Q: The target is a bacterial DUF6883 domain-containing protein: MKIPNANKAVIDSEKLHNYILSPVHPVGRFKAAFFKKLGYSTNNWKVLEQDLRNQILSQNVNEVKLTRYGRKFIIKGFLRGPPKKTVQIVTVWAIIKGENIPRFITAYPGE

The starting nanobody is: EVQLVESGGGLVQAGGSLRLSCVASGIDSVLKFFAWYRQPPGNERDWVATIFYREISYADSVKGRFTVSRDNAKNTLYLQMNSLEPEDTATYYCWDDADDIWGQGTLVTVSS

Predicted complex (target, then binder):
């Protein structure tokens, strides 16, 4: 099953720039170090956005969980970064109750 | 559903110790990305500590006094707080990155 309305997904630029790729965020800096090895940084955060849309949202959903705010979708997939290095990542997306579009929540290394 | 429940808060004299617990339910069996935050009365929420897989980091204000640990078999995170100071008075929260959820909080009051 693919995530509904993948082509309309919202990926908050602040989440990517200030959390996922931020080397100074107290929690996110560990993710930033991981994504830097794939060629992503605050300088090219838009490339990560496009790669998430094109490579991750086209893959099958691994898990769907109900939350008090709606539905959470987990996509475990392979991401190829700018230097052509491919790794497995886990991404988390949500569709809020009363809405029908996915919103990016977080990403982290796969194992 | 996914839920975090903090416990172990209470009243303690300065110099004392407390251990907080955060029990996670409805998540996978491996606790990967979690953080402890605290909210002093009338103030914004402050970062305390982060667990990222096997890496742990602390805010400067708590280094050497606070220790984070986890028990994956019990889906539980711990915050061991030693040498408590009145400035440590706050409601303590655990936060889960993968679900972007907070626990209800547990109040710690450190009396002088």
């Amino acid at each position: 099953m693919k995530i509904p309305n993948a082509n309309k997904a919202v990926i908050d630029s602040e989440k990517l720039h200030n959390y996922i790729l931020s080397p100074v965020h107290p929690v996110g800096r560990f993710k930033a170090a991981f994504f830097k090895k794939l060629g992503y940084s605050t300088n090219n955060w838009k490339v990560l956005e496009q790669d998430l849309r094109n490579q991750i949202l086209s893959q099958n959903v691994n898990e769907v969980k109900l939350t008090r705010y709606g539905r959470k979708f987990i996509i475990k997939g392979f991401l190829r970064g700018p230097p052509k290095k491919t790794v497995q990542i886990v991404t988390v997306w949500a569709i809020i109750k009363g809405e029908n579009i996915p919103r990016f929540i977080t990403a982290y290394p796969g194992e | 559903e996914v839920q975090l429940v903090e416990s172990g808060g209470g009243l303690v004299q300065a110099g004392g110790s407390l251990r907080l617990s955060c029990v996670a339910s409805g998540i996978d069996s491996v606790l990967k990305f979690f953080a402890w935050y605290r909210q002093p009365p009338g103030n914004e929420r402050d970062w305390v500590a982060t667990i990222f897989y096997r890496e742990i980091s602390y805010a400067d204000s708590v280094k050497g006094r606070f220790t984070v640990s986890r028990d994956n078999a019990k889906n539980t995170l711990y915050l061991q707080m030693n040498s408590l100071e009145p400035e440590d008075t706050a409601t303590y929260y655990c936060w889960d990155d993968a679900d972007d959820i907070w626990g209800q909080g547990t109040l710690v009051t450190v009396s002088s």

Where do they meet?

A: The target offers a helical patch around Y19, V27, F30 and K31, neighbouring strands bearing K65, K72, T106, Y108 and P109, and a tail ending in E111. All three of the nanobody's binding loops (CDRs) take part, numbered here sequentially rather than by an antibody scheme. Every structure and binding effect comes from computer modelling, not measurement.

Q: What do K32P and F33Q do in the nanobody's CDR1?

A: They are predicted to be tolerated, with binding about unchanged. P32 rests against the target's Y108, which lysine only grazed. Q33 gives up phenylalanine's contact with that ring and hydrogen-bonds to the target's K31 and V27 backbone, while a bond to its K65 disappears. Gains and losses may cancel, and the start remains the running best.

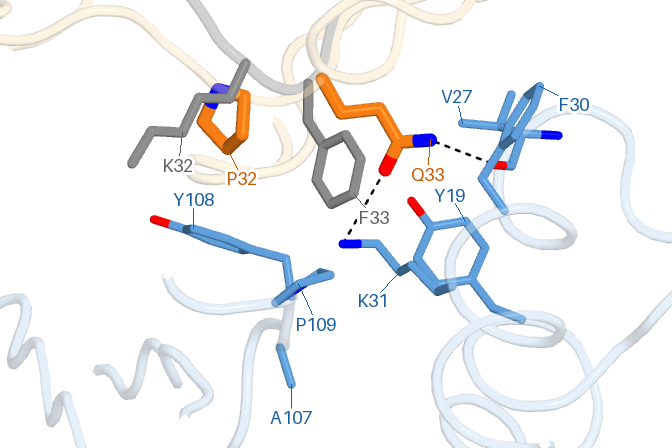
F33Q and K32P near the target's V27, K31 and Y108, with old side chains gray, new ones orange and target residues blue. Here and below, any dashes link polar atoms that lie close in one sampled model; the text goes by what most predictions agree on, which may be fewer bonds.

Q: What about D28E in CDR1, with T50V and Y53H in CDR2?

A: Predicted binding is weaker. Valine lacks the hydroxyl with which T50 bonded to the target's P26 backbone. H53 shifts tyrosine's backbone bond from the target's P109 to G110 and loses touch with E111, while E28 hardly reaches the target. Any of these could contribute, and none is kept.

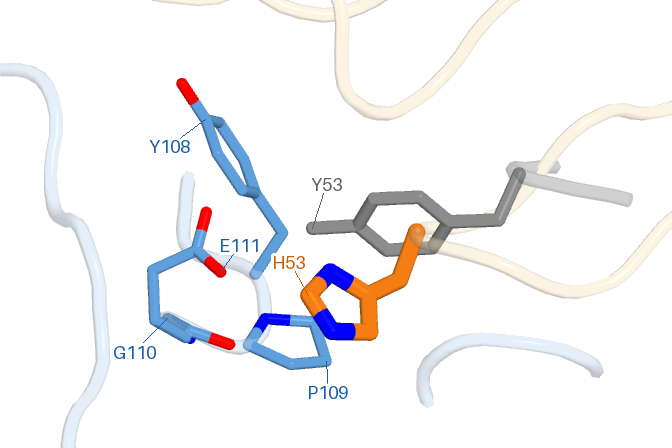
Y53H beside the target's P109, G110 and E111.

Q: And S57P in CDR2 with D99G in CDR3?

A: Predicted binding is much the same, so the start stays. P57 still touches the target's F30 but loses serine's hydrogen bond to R29. Glycine removes the salt bridge to the target's K72. The contacts do not explain why these losses cost so little.

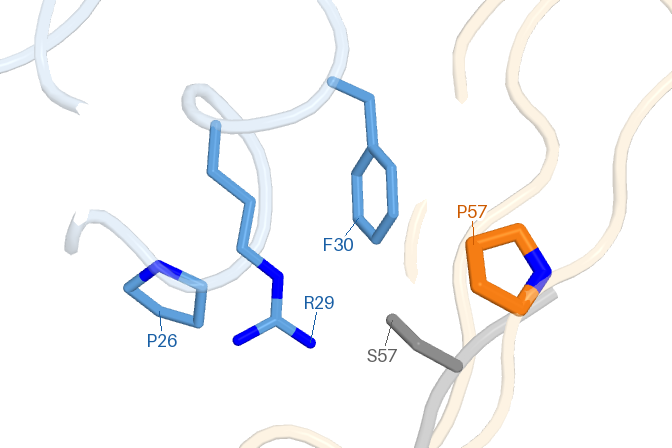
S57P with the target's P26, R29 and F30.

Q: Suppose K32P is paired with Y53R?

A: The pair is predicted to strengthen binding and becomes the running best. P32 again meets the target's Y108. R53 preserves tyrosine's hydrogen bond to the target's P109 backbone and adds a salt bridge to E111. A long, positive side chain plausibly suits that acidic tail, though neither mutation is tested alone.

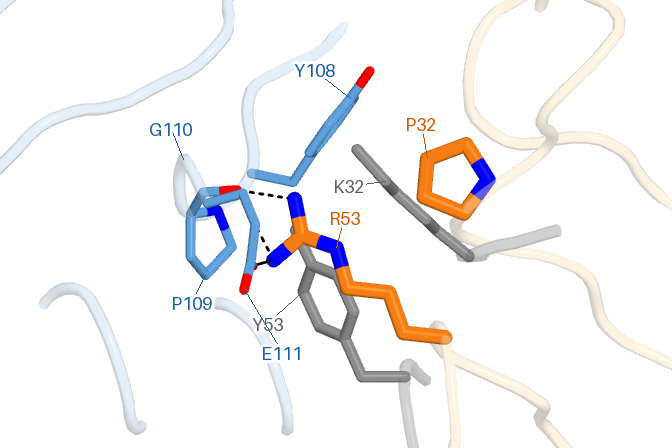
Y53R and K32P alongside the target's Y108, P109 and E111.

Q: How does it fare with F34M in CDR1 plus E55R and S57H in CDR2?

A: These are predicted to improve binding, and all three are carried forward. Positions 34 and 55 make no lasting target contact before or after, and H57 lies against the target's F30 as serine did. Elsewhere, the nanobody's E1 gains a bond to the target's R68 backbone, and its W95 meets V27. The local contacts offer no clear explanation.

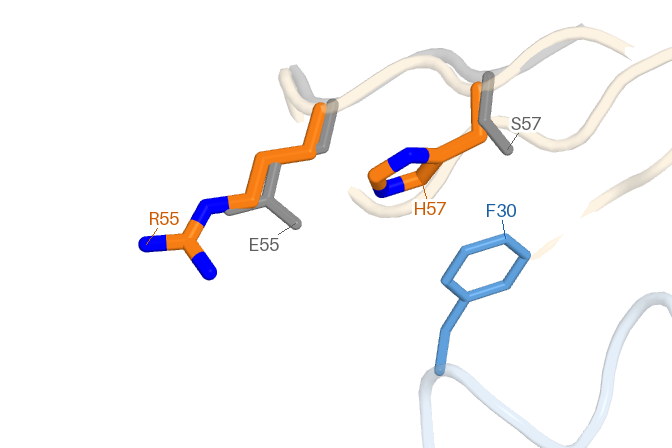
S57H and E55R with the target's F30.

Q: What happens with R53N and, in CDR3, A98M?

A: Predicted binding is far weaker, so both are dropped. M98 packs against the target's I74, V92 and Y108, where alanine made only glancing contacts, but neighbouring D99 stops packing against the target's K72. The shorter, neutral N53 loses arginine's salt bridge and backbone bonds at the target's tail, a likely cost.

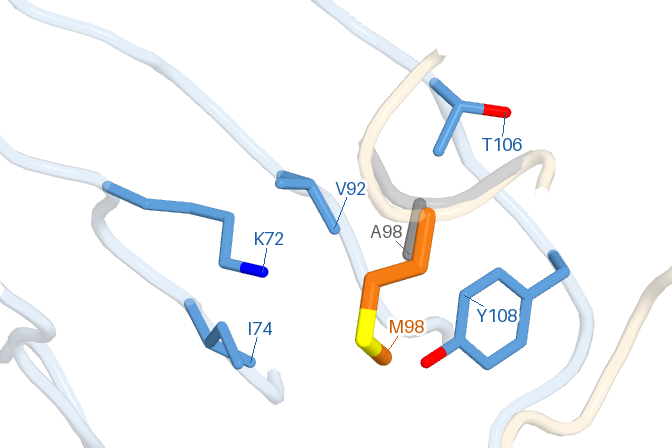
A98M among the target's K72, I74, V92 and Y108.

Q: What about tyrosines, F33Y and A98Y?

A: They are predicted to impair binding and are not kept. Y33 retains phenylalanine's packing on the target's V27 and K31 and adds a backbone hydrogen bond. Y98 reaches the target's K72, I74 and V92. However, D99 again loses its packing on K72, and E1 loses a salt bridge to the target's R68. Bulk at 98 may disturb its neighbour.

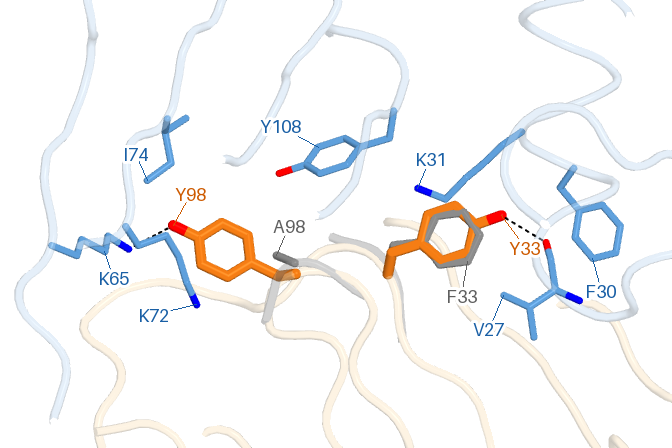
A98Y and F33Y with the target's V27, K31, K72 and I74.

Q: How do P32T, F33I and the CDR3 mutation D100Y fare?

A: They are predicted to be severely damaging, and the running best stands. The original residues packed against the target's Y108, V27 and K31, and D100 formed a salt bridge with its K15. Tyrosine cannot supply that charge, but no reliable bound arrangement emerges, so the new contacts are unknown.

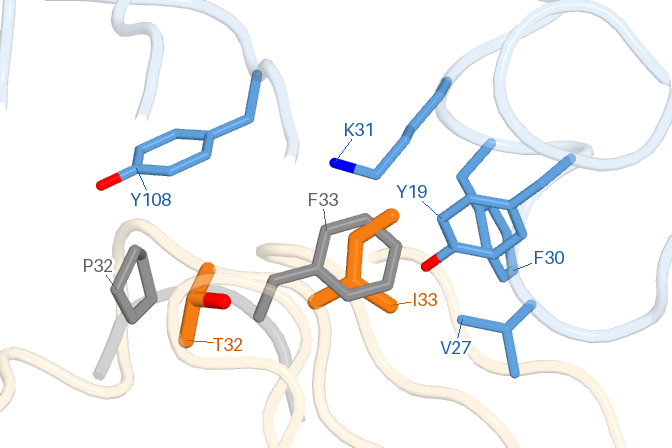
F33I and P32T near the target's V27, K31 and Y108.

Q: And R53S with D99W?

A: Predicted binding is much weaker, and the pair is discarded. S53 lets go of the target's tail. W99 spreads over the target's K65, T67 and K72 and forms a backbone bond with K72, but aspartate's salt bridge goes, as does the one from D100 to the target's K15. Extra packing apparently cannot replace those charge pairs.

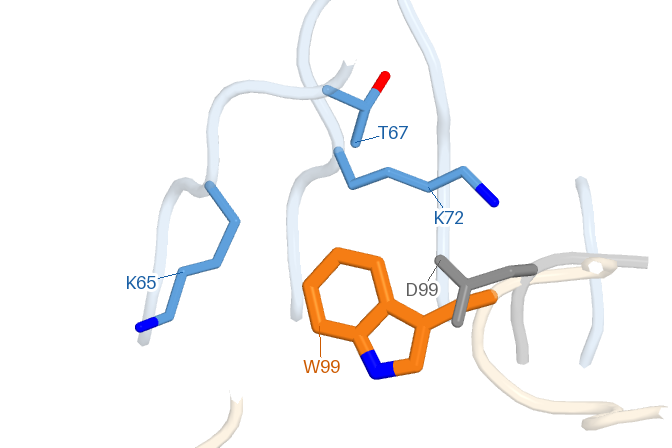
D99W beside the target's K65, T67 and K72.

Q: What follows from F33W, H57F and, in CDR3, W95A?

A: The set is predicted to weaken binding sharply and is left behind. All three original residues lay against the target's helical patch, with W95 covering Y19 and V27. Alanine would leave much of that surface bare, though the complex is too uncertain to confirm this.

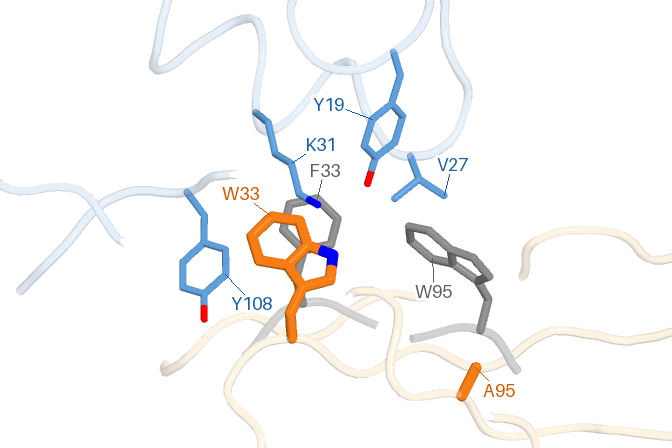
F33W and W95A with the target's Y19, V27 and K31.

Q: What about D28K, D99P and the CDR2 mutation F52G?

A: Predicted binding is far weaker, so nothing is adopted. D28 and D99 formed salt bridges with the target's K65 and K72, and F52 covered its Y108 and P109. The mutations reverse one charge, erase another and remove a ring. Without a trustworthy placement, their effects cannot be separated.

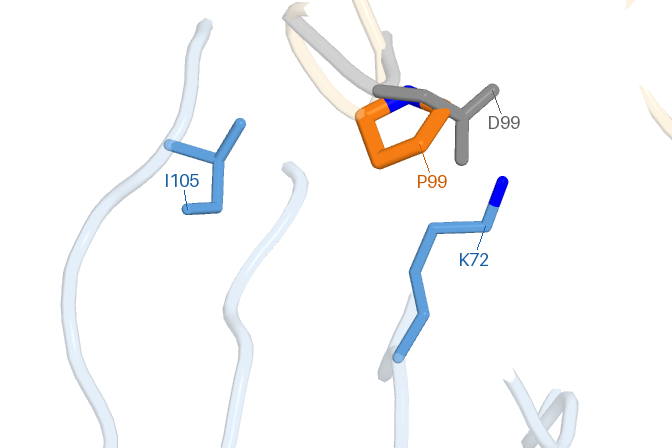
D99P near the target's K72 and I105.

Q: How about F52W with R53V?

A: This pair is predicted to impair binding greatly and is dropped. The larger W52 keeps the target's P109 but loses Y108. V53, short and nonpolar, makes none of arginine's bonds to the target's tail. Both changes could matter.

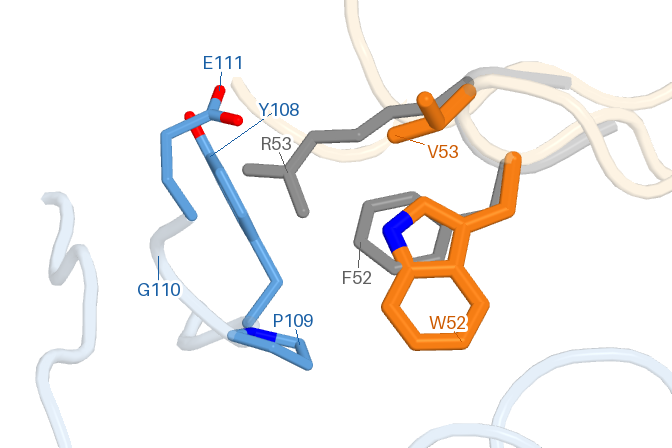
F52W and R53V alongside the target's Y108, P109 and E111.

Q: And D28G with W95V?

A: They are predicted to be highly damaging, leaving the running best as it is. Glycine cannot form D28's salt bridge to the target's K65, and valine offers its Y19 and V27 much less surface than tryptophan. These are inferences, since no dependable complex is modelled.

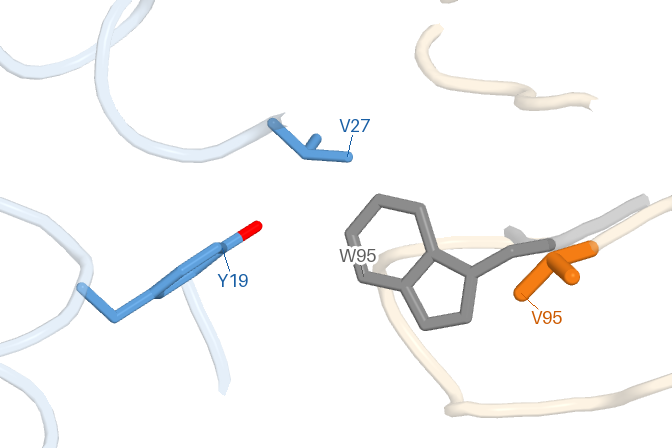
W95V with the target's Y19 and V27.

Q: What if W95V comes with S29W and P32V in CDR1?

A: Predicted binding is again much weaker, and none is kept. S29 had no regular partner, while P32 touched the target's Y108. Where the new side chains sit is uncertain. Every set that shrinks W95 has lost a credible binding arrangement, suggesting that its large ring matters.

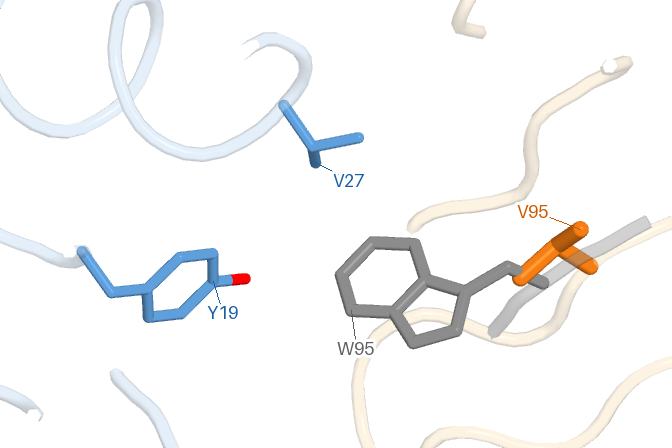
W95V beside the target's Y19 and V27.

Q: What do T50S and F52Y do in CDR2?

A: They are predicted to weaken binding substantially and are discarded. Lacking threonine's methyl group, S50 only brushes the target's F30. Y52 keeps phenylalanine's packing on the target's Y108 and P109 and adds a bond to the P109 backbone. Lost packing at 50 may contribute, but the contacts hardly explain so large a drop.

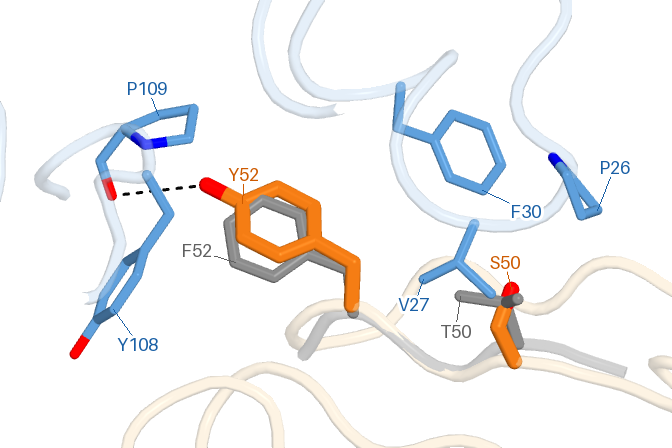
F52Y and T50S with the target's F30, Y108 and P109.

Q: And V30T with F33Q in CDR1?

A: The pair is predicted to be advantageous and becomes the running best. Neither residue at 30 holds a target contact. Q33 swaps phenylalanine's packing on the target's V27 and K31 for a hydrogen bond to K31. The nanobody's S29 and D99 also gain bonds to the target's K65 and Y69, and R53 packs against E111. Since F33Q earlier belonged to a neutral pair, any benefit may depend on context.

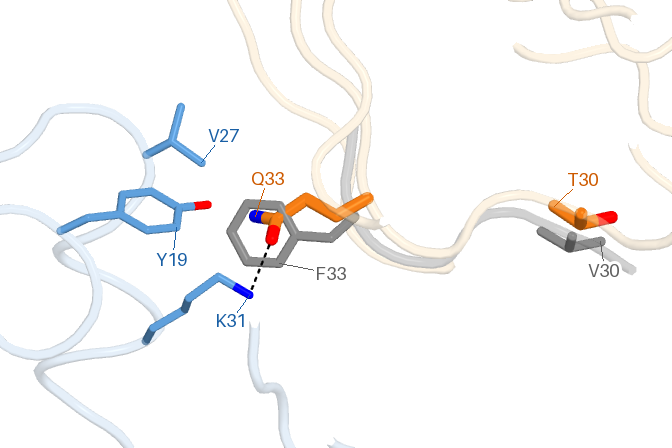
F33Q and V30T near the target's Y19, V27 and K31.

Q: How does R53S fare alongside D99P?

A: Predicted binding is far weaker, so both are set aside. S53 loses the salt bridge to the target's E111 and only skims P109. P99 gives up aspartate's bonds to the target's Y69 and K72, and W95 loses contact with its Y19. Removing charge pairs from both loops is a plausible cause.

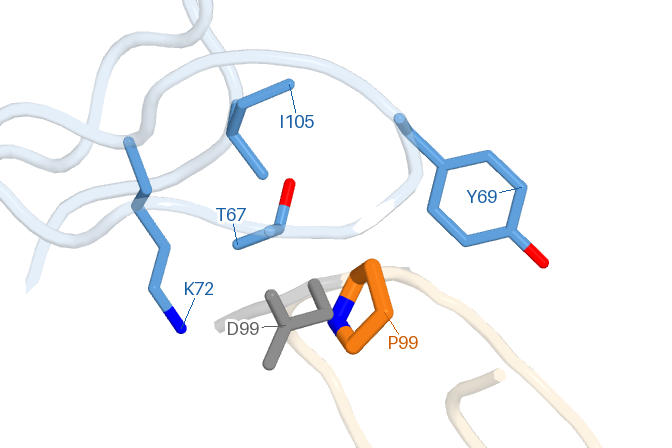
D99P with the target's T67, Y69 and K72.

Q: What about S29L and F52V?

A: They are predicted to impair binding severely and are not retained. Leucine cannot make serine's hydrogen bond to the target's K65, and D28's salt bridge there also vanishes. V52 touches the target's F30 instead of Y108 and P109, perhaps being too small to cover them.

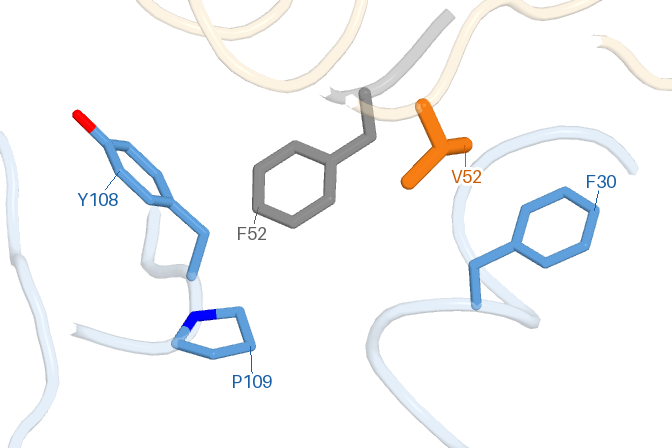
F52V among the target's F30, Y108 and P109.

Q: And D99N with D100H?

A: These are predicted to weaken binding markedly, so the running best stays. N99 hydrogen-bonds to the target's K72, and H100 packs against its K15, Y19 and I105, bonding to the I105 backbone. Yet the salt bridges to K72 and K15 are gone, along with the bond to Y69. Negative charge here seems worth more than the added packing.

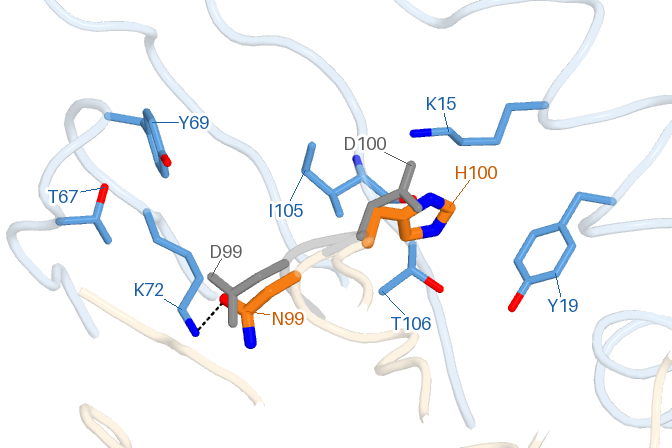
D100H and D99N with the target's K15, Y19, K72 and I105.

Q: Which design comes out best overall?

A: The one carrying V30T, K32P, F33Q, F34M, Y53R, E55R and S57H. Its interface is confidently modelled, and its predicted binding is far stronger than the start's.

Its sequence is: EVQLVESGGGLVQAGGSLRLSCVASGIDSTLPQMAWYRQPPGNERDWVATIFRRRIHYADSVKGRFTVSRDNAKNTLYLQMNSLEPEDTATYYCWDDADDIWGQGTLVTVSS

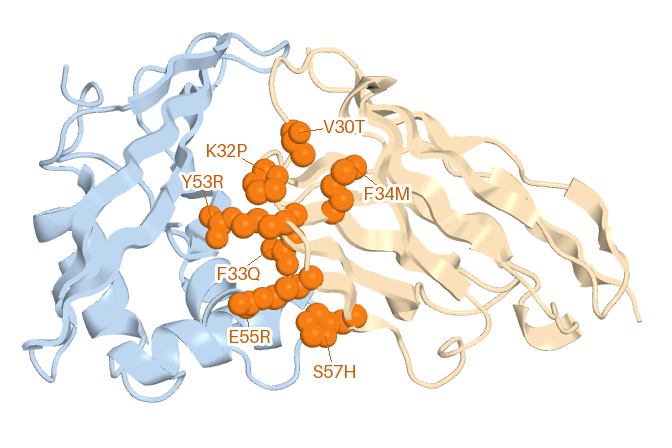
The whole final complex, with the target pale blue, the nanobody pale orange and side chains that differ from the start as orange spheres.

Q: What does this target want from a binder?

A: The predictions favor a packed centre ringed by complementary charges, although mutations always came in groups, so individual roles are inferred. The nanobody's large W95 covers the target's Y19 and V27, its F52 and P32 meet Y108, and its T50 and H57 meet F30.

Around these, the predictions favor arginine at 53 for the target's E111 and P109 backbone, and aspartates at 28, 97, 99 and 100 for its K65, K31, K72 and K15. Polar S29 and Q33 add bonds to the target's K65 and K31. D97 was never varied, and D99 could be lost in one pair on the starting design.

The predictions argue against shrinking W95, replacing F52 or T50, putting short neutral residues at 53, adding bulk at 98, or trading the CDR3 charges for extra packing.